Client: The surface in question is a patch of helices, a strand edge and loops on holo-[acyl-carrier-protein] synthase from candidate division Zixibacteria bacterium, and a nanobody covers it. Residues are numbered sequentially along each chain.
Target sequence: MNEENLQSSFFEKNVSLGVDIESIERFKEMISRFKRSTLKRIYTETELKYCFSKINPAPSLAARFAFKEAAFKALSPLGERIYHRQVEINNSSSGAPQARFVSEELNSKYLLKVTLSHSRHDAIAFVAAIKRDDS
Starting nanobody: EVQLVESGGGLVQTGGSLRLSCTASGSATFGHDMGWYRQVPGTQYELVAGILGSTLILYEDSVKGRFTISRDNAKNTLYLQMNSLKPEDTGMYYCAGGMRGSTTLSWGQGTQVTVSS

Folding the sequences together gives this model.
């Protein structure tokens, strides 16, 4: 029996990655026609407060949407399905983005790591989801 | 240049139904951001229904429960099933969305929906 095969199987079952890219210009066009109540179905109040504090909120909104899509993709293979508002990015006092679930129950089950980037045209999010060790 | 083509509009009585269809021209395929918008007389465009990303479906409050958005990726077609139509639903309906590989939103020319009393 090969221990590398056993560790590979465990890794595949407990660690998963997700990535998503969103066009900022497409996002500007789409969100200009959304009511604020519709945006609340996608984003948490913390995220909306942060994004709308920017002169141009579209890059930040697009990045957070990409994060939610990437998180969905990362969590699905681990057996967890989420809605967009169930995960959020909070910025630390230093400004660094930190991914978390709104539910502390889910935060106890999974570790989320995120990195965001954008150009003038696109926003990208990369998410790693890891099942936490119970023991 | 990608062209979205809507069909299925027309004149219908209050309480009736219509099914709108939207296809993309050429070899373009739908991305994961697709929606139906409408412009009723004297108003701005508003989102009627949208499919965003992997699982998010959004409806304008006044159509929720009456309209159903869906897509058929094999046919590269977006649909809007419109039931229990009201005169207030009268307007020009547009398909819009992002095509795979594109950074811009594509719009159709619109299809007229007229609901008579």
């Amino acid at each position: 029996m090969n221990e590398e095969n056993l560790q590979s199987s465990f890794f595949e079952k407990n660690v998963s990655l997700g990535v998503d890219i969103e066009s900022i210009e497409r996002f500007k066009e789409m969100i200009s026609r959304f009511k604020r109540s519709t945006l609340k179905r996608i984003y948490t109040e913390t995220e909306l407060k942060y994004c709308f504090s920017k002169i141009n909120p579209a890059p930040s909104l697009a990045a957070r949407f990409a994060f939610k899509e990437a998180a969905f993709k990362a969590l699905s293979p681990l057996g967890e399905r989420i809605y967009h508002r169930q995960v959020e990015i909070n910025n630390s006092s230093s400004g660094a983005p930190q991914a978390r679930f709104v539910s502390e129950e889910l935060n106890s089950k999974y570790l989320l790591k995120v990195t965001l980037s954008h150009s003038r045209h696109d926003a990208i999010a990369f998410v790693a989801a890891i099942k936490r060790d119970d023991s | 240049e990608v062209q979205l083509v809507e069909s299925g509009g027309g004149l219908v009585q209050t309480g009736g139904s219509l099914r709108l269809s939207c296809t993309a021209s050429g070899s373009a395929t739908f991305g994961h951001d697709m929606g139906w918008y409408r412009q009723v007389p004297g108003t701005q465009y508003e989102l009627v229904a949208g499919i965003l990303g992997s699982t998010l479906i959004l409806y304008e409050d006044s159509v929720k429960g009456r309209f159903t958005i869906s897509r058929d990726n094999a046919k590269n077609t977006l649909y809007l099933q419109m039931n229990s139509l009201k005169p207030e639903d009268t307007g020009m309906y547009y398909c819009a969305g992002g095509m795979r590989g594109s950074t811009t939103l594509s719009w159709g020319q619109g299809t007229q929906v007229t609901v008579s009393s």
What does the nanobody meet there?

Consultant: A mix of greasy and charged side chains. Target residues F27, M30, F34, I42, F65 and F72 offer nonpolar contact, while E22, E69, R26, R33, K35 and R41 carry charge. The binder reaches them with all three CDRs and some framework: its L47 lies against F34, its W107 against R33, and its E60 forms a salt bridge with K35. All of this, poses and binding effects alike, is calculated rather than tested in a laboratory, so whether any design really binds is unknown.

Client: Take S54H/L105D as the first step. In CDR2, S54 hydrogen-bonds to E69 through both backbone and side chain and touches F72. In CDR3, L105 rests against R26 and E29. Would you call the result a stronger or weaker predicted binder?

Consultant: Weaker, by prediction, so the starting design remains the incumbent. Neither new side chain can be placed reliably. Swapping greasy L105 for a charged acid may cost nonpolar contact, but with two substitutions made together, neither can be blamed alone.

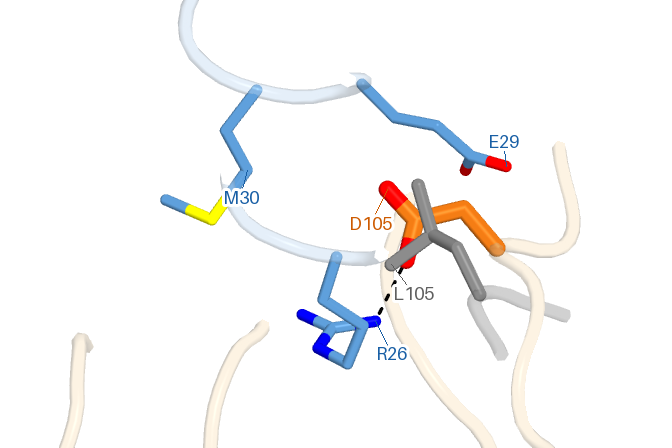
L105D beside target residues R26, E29 and M30, with the old side chain in gray, the new one in orange and the target in blue. In every panel, a dashed line is a polar contact in that particular model; the description keeps to bonds found in a majority of the models.

Client: The next step is L105K alone, at the same leucine touching R26 and E29. In terms of predicted binding, is it an improvement or a regression over the incumbent?

Consultant: A predicted regression; the incumbent stays. The model offers no dependable position for K105. Because this substitution stands alone, the loss belongs to it, probably because a charged side chain replaces leucine's nonpolar surface.

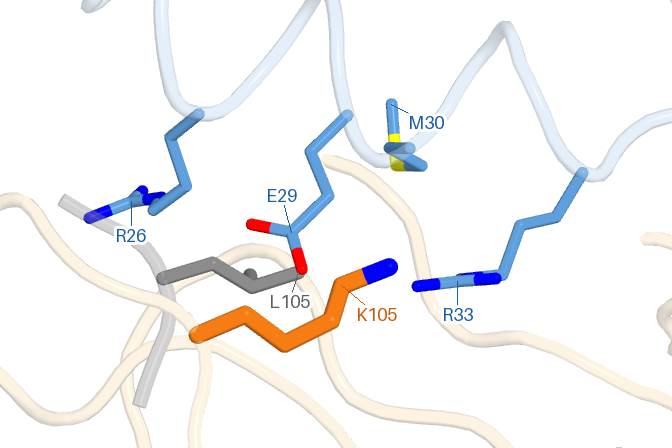
L105K beside target residues R26, E29, M30 and R33.

Client: Now G53S/L56I, both in CDR2. G53 only grazes F65 and E69, while L56 sits against I42 and H84. Would this strengthen how the binder is expected to grip the target?

Consultant: No, the grip is predicted to weaken, and the incumbent is kept. The new contacts are unresolved. Isoleucine is as greasy as leucine and serine is small, so nothing in the contacts explains the drop, nor which substitution causes it.

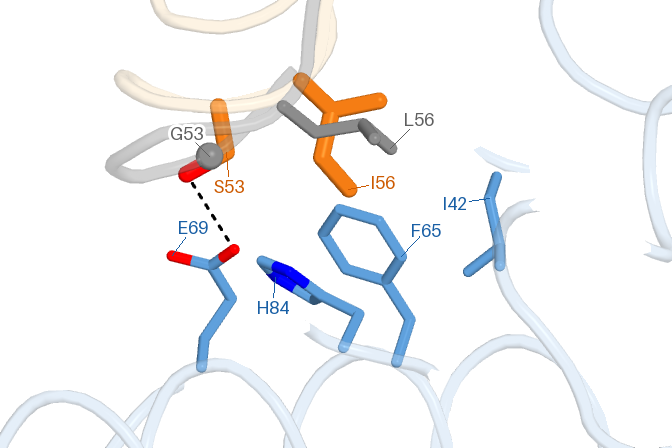
L56I and G53S beside target residues I42, F65, E69 and H84.

Client: The same two positions again, as G53W/L56Y: the glycine grazing F65 and E69, and the leucine against I42 and H84. Does this compromise predicted binding relative to the incumbent?

Consultant: Yes, the prediction is a weaker binder, and it is not carried forward. Neither aromatic side chain settles into a trustworthy position. Both are larger than what they replace, so crowding is a plausible cause, though the two effects can't be separated.

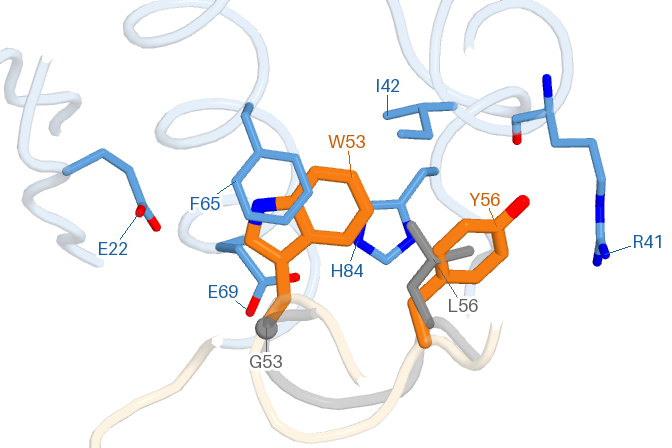
G53W and L56Y, laid onto the earlier pose, beside target residues E22, R41, I42, F65, E69 and H84.

Client: Still in CDR2, consider I57D/L58S. I57 makes no lasting contact with the target; L58 lies against R41. Does the step leave predicted binding unchanged?

Consultant: No, predicted binding goes down, and the incumbent holds its place. No reliable contacts emerge for D57 or S58. Serine is smaller and more polar than leucine, so it may give up contact at R41, but I57D could share the blame.

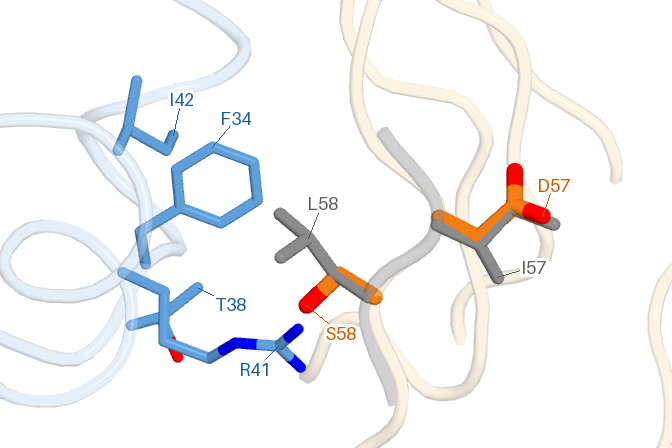
I57D and L58S, laid onto the earlier pose, beside target residues F34, T38, R41 and I42.

Client: Moving to CDR1, suppose D33A were introduced. D33 forms a salt bridge with R26 but also sits close to E22, which carries the same negative charge. What would happen to predicted binding?

Consultant: It would probably weaken, so D33 stays. The model is unsure where A33 ends up. Alanine removes the like charge facing E22, but it also removes the salt bridge and puts no polar group in its place, which is a likely reason.

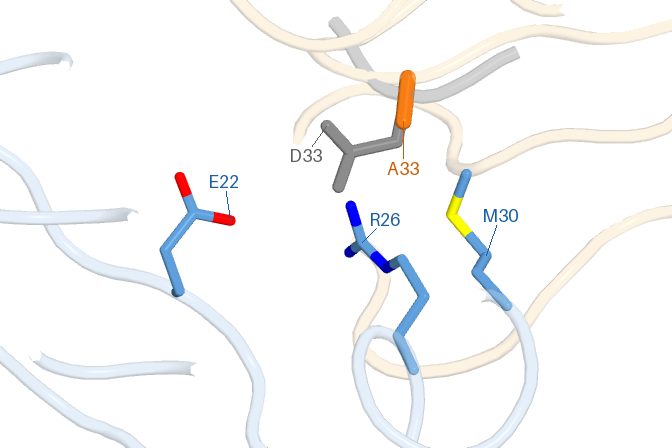
D33A beside target residues E22, R26 and M30.

Client: The next step is S54H/G98L. S54 has its hydrogen bonds to E69 and its contact with F72; G98, in CDR3, makes only slight contact with R26. Is this expected to be a stronger or weaker binder?

Consultant: Weaker, according to the prediction, and the incumbent is unchanged. Neither new residue has a well-defined position. Histidine is much larger than serine and may not fit the same spot beside E69, but G98L came with it, so S54H is still not isolated.

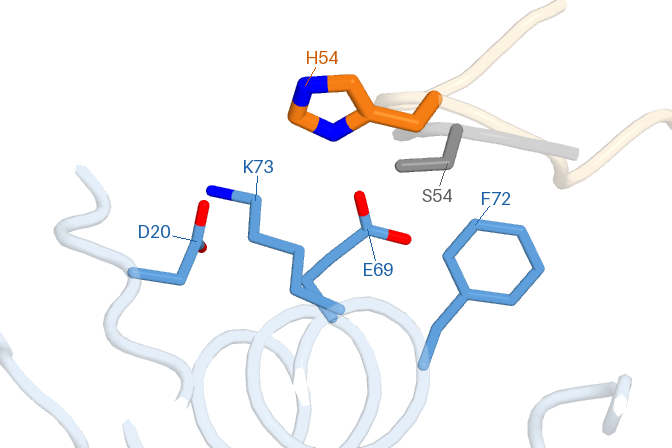
S54H beside target residues D20, E69, F72 and K73.

Client: Back to position 33, this time D33N. The aspartate has its salt bridge with R26 and its like-charged neighbor E22. An improvement or a regression in predicted binding?

Consultant: An improvement, and a large one by prediction: D33N becomes the incumbent. N33 hydrogen-bonds to E22 and touches M30, while the salt bridge to R26 is gone. Elsewhere, the side chain of binder Y37 now hydrogen-bonds to M30's backbone, Y45 meets R33, and the backbone of M99 hydrogen-bonds to R26. Asparagine probably helps by losing the charge that opposed E22 while staying polar, which alanine does not.

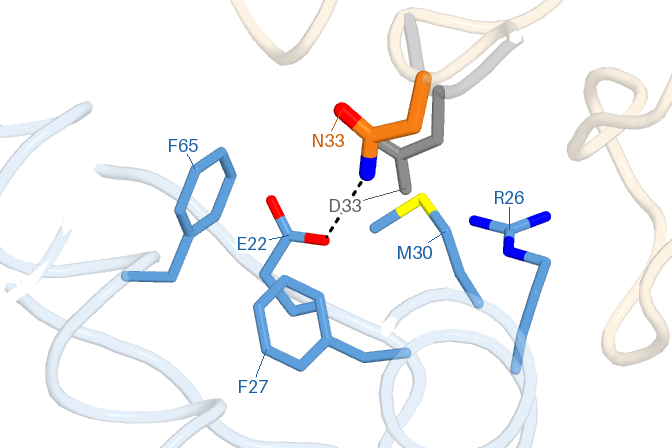
D33N beside target residues E22, R26, F27, M30 and F65.

Client: With N33 in place, L105K comes up again. L105 now touches M30 as well as R26 and E29. Would the substitution strengthen the predicted grip?

Consultant: No, it is predicted to weaken it sharply, so L105 is retained. Again K105 has no dependable placement. The likely reason is unchanged: lysine's charge is a poor substitute for leucine's greasy contact.

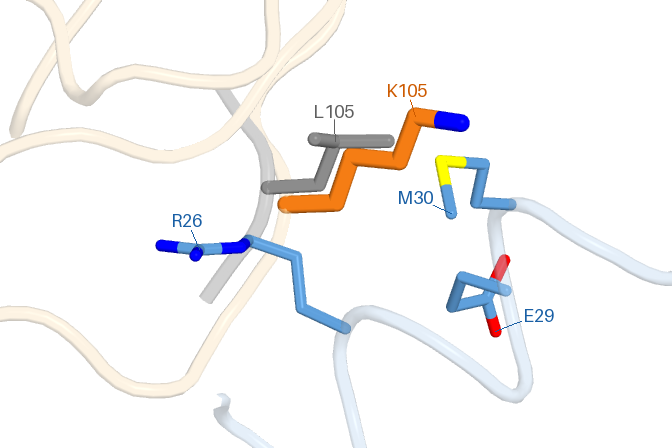
L105K beside target residues R26, E29 and M30.

Client: Then L52W, in CDR2, where the leucine rests among M30, F34 and F65. Does it compromise predicted binding relative to the incumbent?

Consultant: Yes, the predicted binding is plainly weaker, and L52 remains. Here the new side chain is placed with confidence: W52 keeps all three neighbors and adds F27 and I31. The contacts therefore don't explain the loss, and more contact is not automatically better.

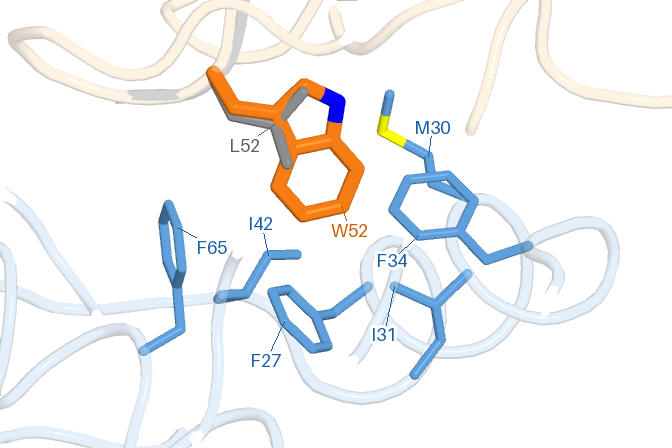
L52W beside target residues F27, M30, I31, F34, I42 and F65.

Client: Next, L56I/L105A. L56 touches I42 and H84; L105 touches R26, E29 and M30. Does this leave predicted binding unchanged?

Consultant: No, it drops by a wide margin in the prediction, and the incumbent survives. Neither replacement is modelled reliably. Alanine is smaller than leucine and probably fills less of the space near M30, though L56I may contribute too.

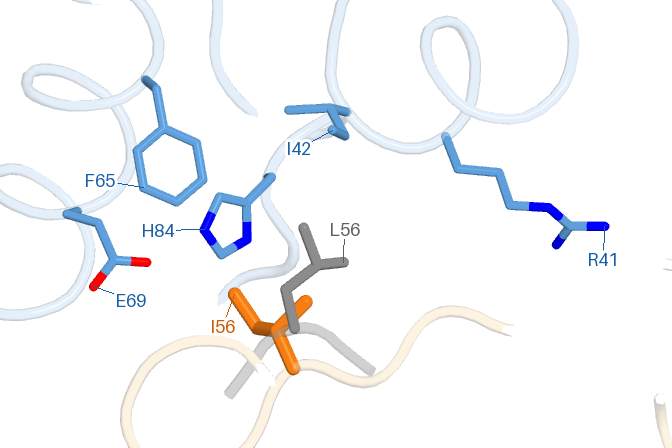
L56I, laid onto the earlier pose, beside target residues R41, I42, F65, E69 and H84.

Client: Suppose G98R/L105I were introduced in CDR3. G98 lightly touches R26, and L105 has its contacts with R26, E29 and M30. What would happen to predicted binding?

Consultant: It would likely weaken a great deal, so neither substitution is kept. The new contacts can't be read with confidence. R98 would bring a positive charge toward R26, a possible cause, but the part played by L105I is unknown.

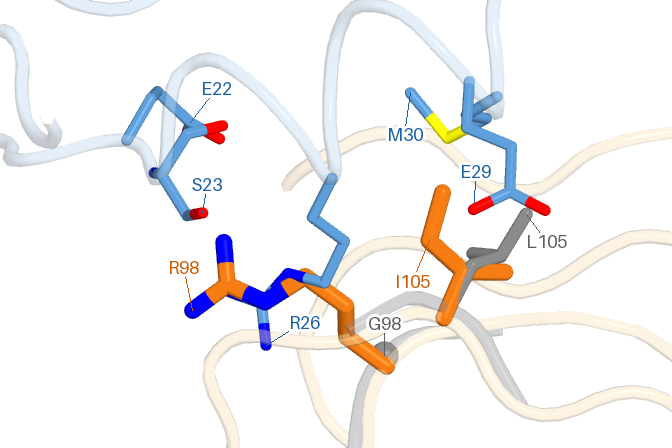
G98R and L105I, laid onto the earlier pose, beside target residues E22, S23, R26, E29 and M30.

Client: G53R comes next, by itself, at the glycine that grazes F65 and E69. A stronger or weaker predicted binder?

Consultant: Much weaker, the model predicts, and G53 stays. R53 has no settled position. Its positive charge might seem suited to E69, so size is the likelier problem: a long side chain where glycine had none.

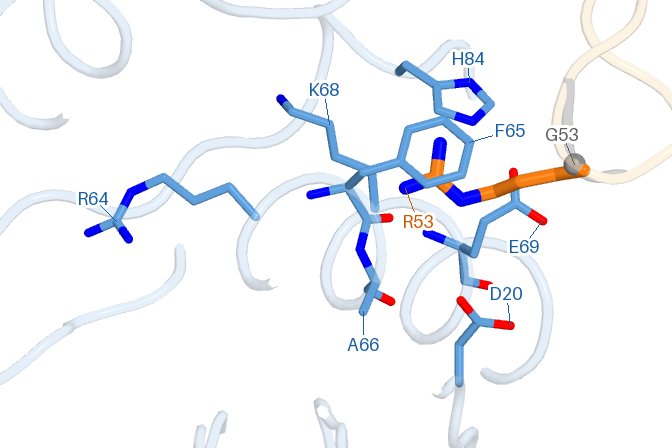
G53R, laid onto the earlier pose, beside target residues D20, R64, F65, A66, K68, E69 and H84.

Client: Now L56N/L105R, replacing the leucine against I42 and H84 and the one against R26, E29 and M30. Is that a predicted improvement or a regression?

Consultant: A severe regression, as predicted, and the incumbent is untouched. Neither side chain is placed dependably. Both substitutions trade a greasy side chain for a polar or charged one, which probably hurts, but their shares can't be divided.

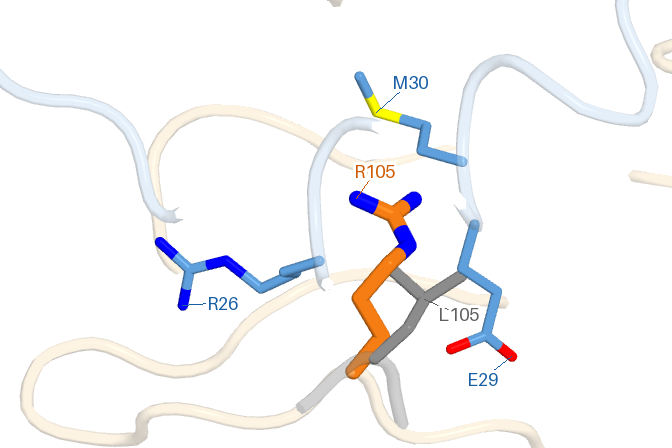
L105R, laid onto the earlier pose, beside target residues R26, E29 and M30.

Client: The next step is H32R/T103R. H32, in CDR1, has no lasting target contact; T103, in CDR3, hydrogen-bonds to S23 through its backbone. Would this strengthen the expected grip?

Consultant: Yes, predicted binding is clearly better, and the pair joins D33N in the new incumbent. R32 forms salt bridges with D20, E22 and E69, despite lying near like-charged K73. R103 keeps the backbone hydrogen bond to S23, touches S23 and H121, and adds a salt bridge with D122. Positive charge meeting acidic residues is the likely reason, but the two arginines share the credit.

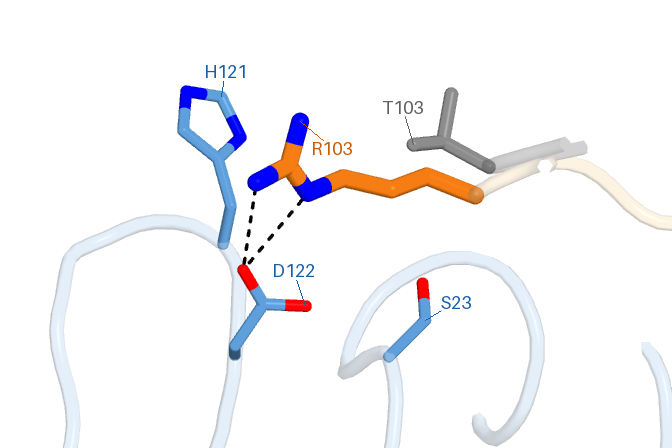
T103R beside target residues S23, H121 and D122.

Client: From there, L52Q, at the leucine among M30, F34 and F65. Does it compromise predicted binding?

Consultant: Yes, severely, in the model's estimate, and the incumbent stands. Q52 can't be positioned with confidence. A polar side chain probably suits these nonpolar neighbors poorly.

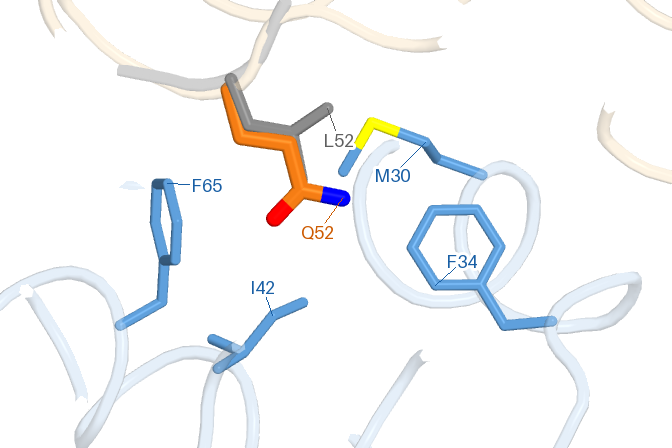
L52Q, laid onto the earlier pose, beside target residues M30, F34, I42 and F65.

Client: Which design finishes as the overall best?

Consultant: The one carrying H32R, D33N and T103R, predicted to bind far better than the starting design.
Final nanobody: EVQLVESGGGLVQTGGSLRLSCTASGSATFGRNMGWYRQVPGTQYELVAGILGSTLILYEDSVKGRFTISRDNAKNTLYLQMNSLKPEDTGMYYCAGGMRGSRTLSWGQGTQVTVSS

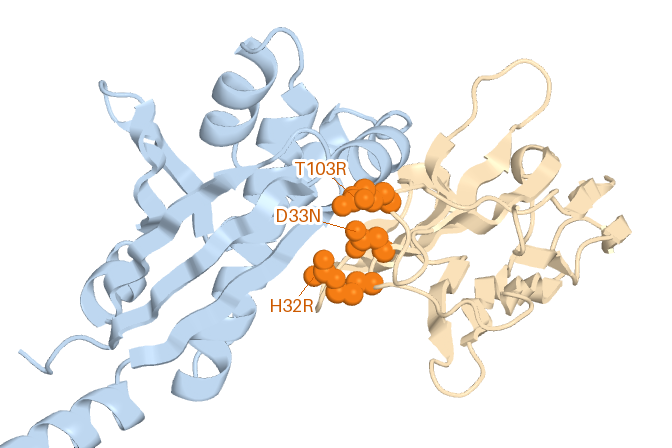
The whole final complex, with the target in pale blue, the binder in pale orange and the side chains that differ from the start as orange spheres.

Client: So what does this target want from a binder?

Consultant: The predictions favor greasy leucines at the nonpolar patches. L105 serves R26, E29 and M30: lysine alone fails there twice, and aspartate, alanine, isoleucine and arginine fail in company. L52 serves M30, F34 and F65, where both glutamine and the larger tryptophan lose on their own. Keeping L56 and L58 is also favored, more tentatively, since they were only changed alongside other residues.

Near the acidic residues, charge matters. Position 33 favors a neutral polar asparagine over aspartate or alanine. Arginines at 32 and 103 are favored as a pair, facing D20, E22 and E69 on one side and D122 on the other.

Small residues look best left small. G53 does not tolerate arginine, and serine and tryptophan also lose there in pairs. S54 and G98 point the same way, but neither was tested alone. What to avoid, then, is charge or polarity in place of the contact leucines, bulk at G53, and the assumption that extra contacts mean tighter predicted binding.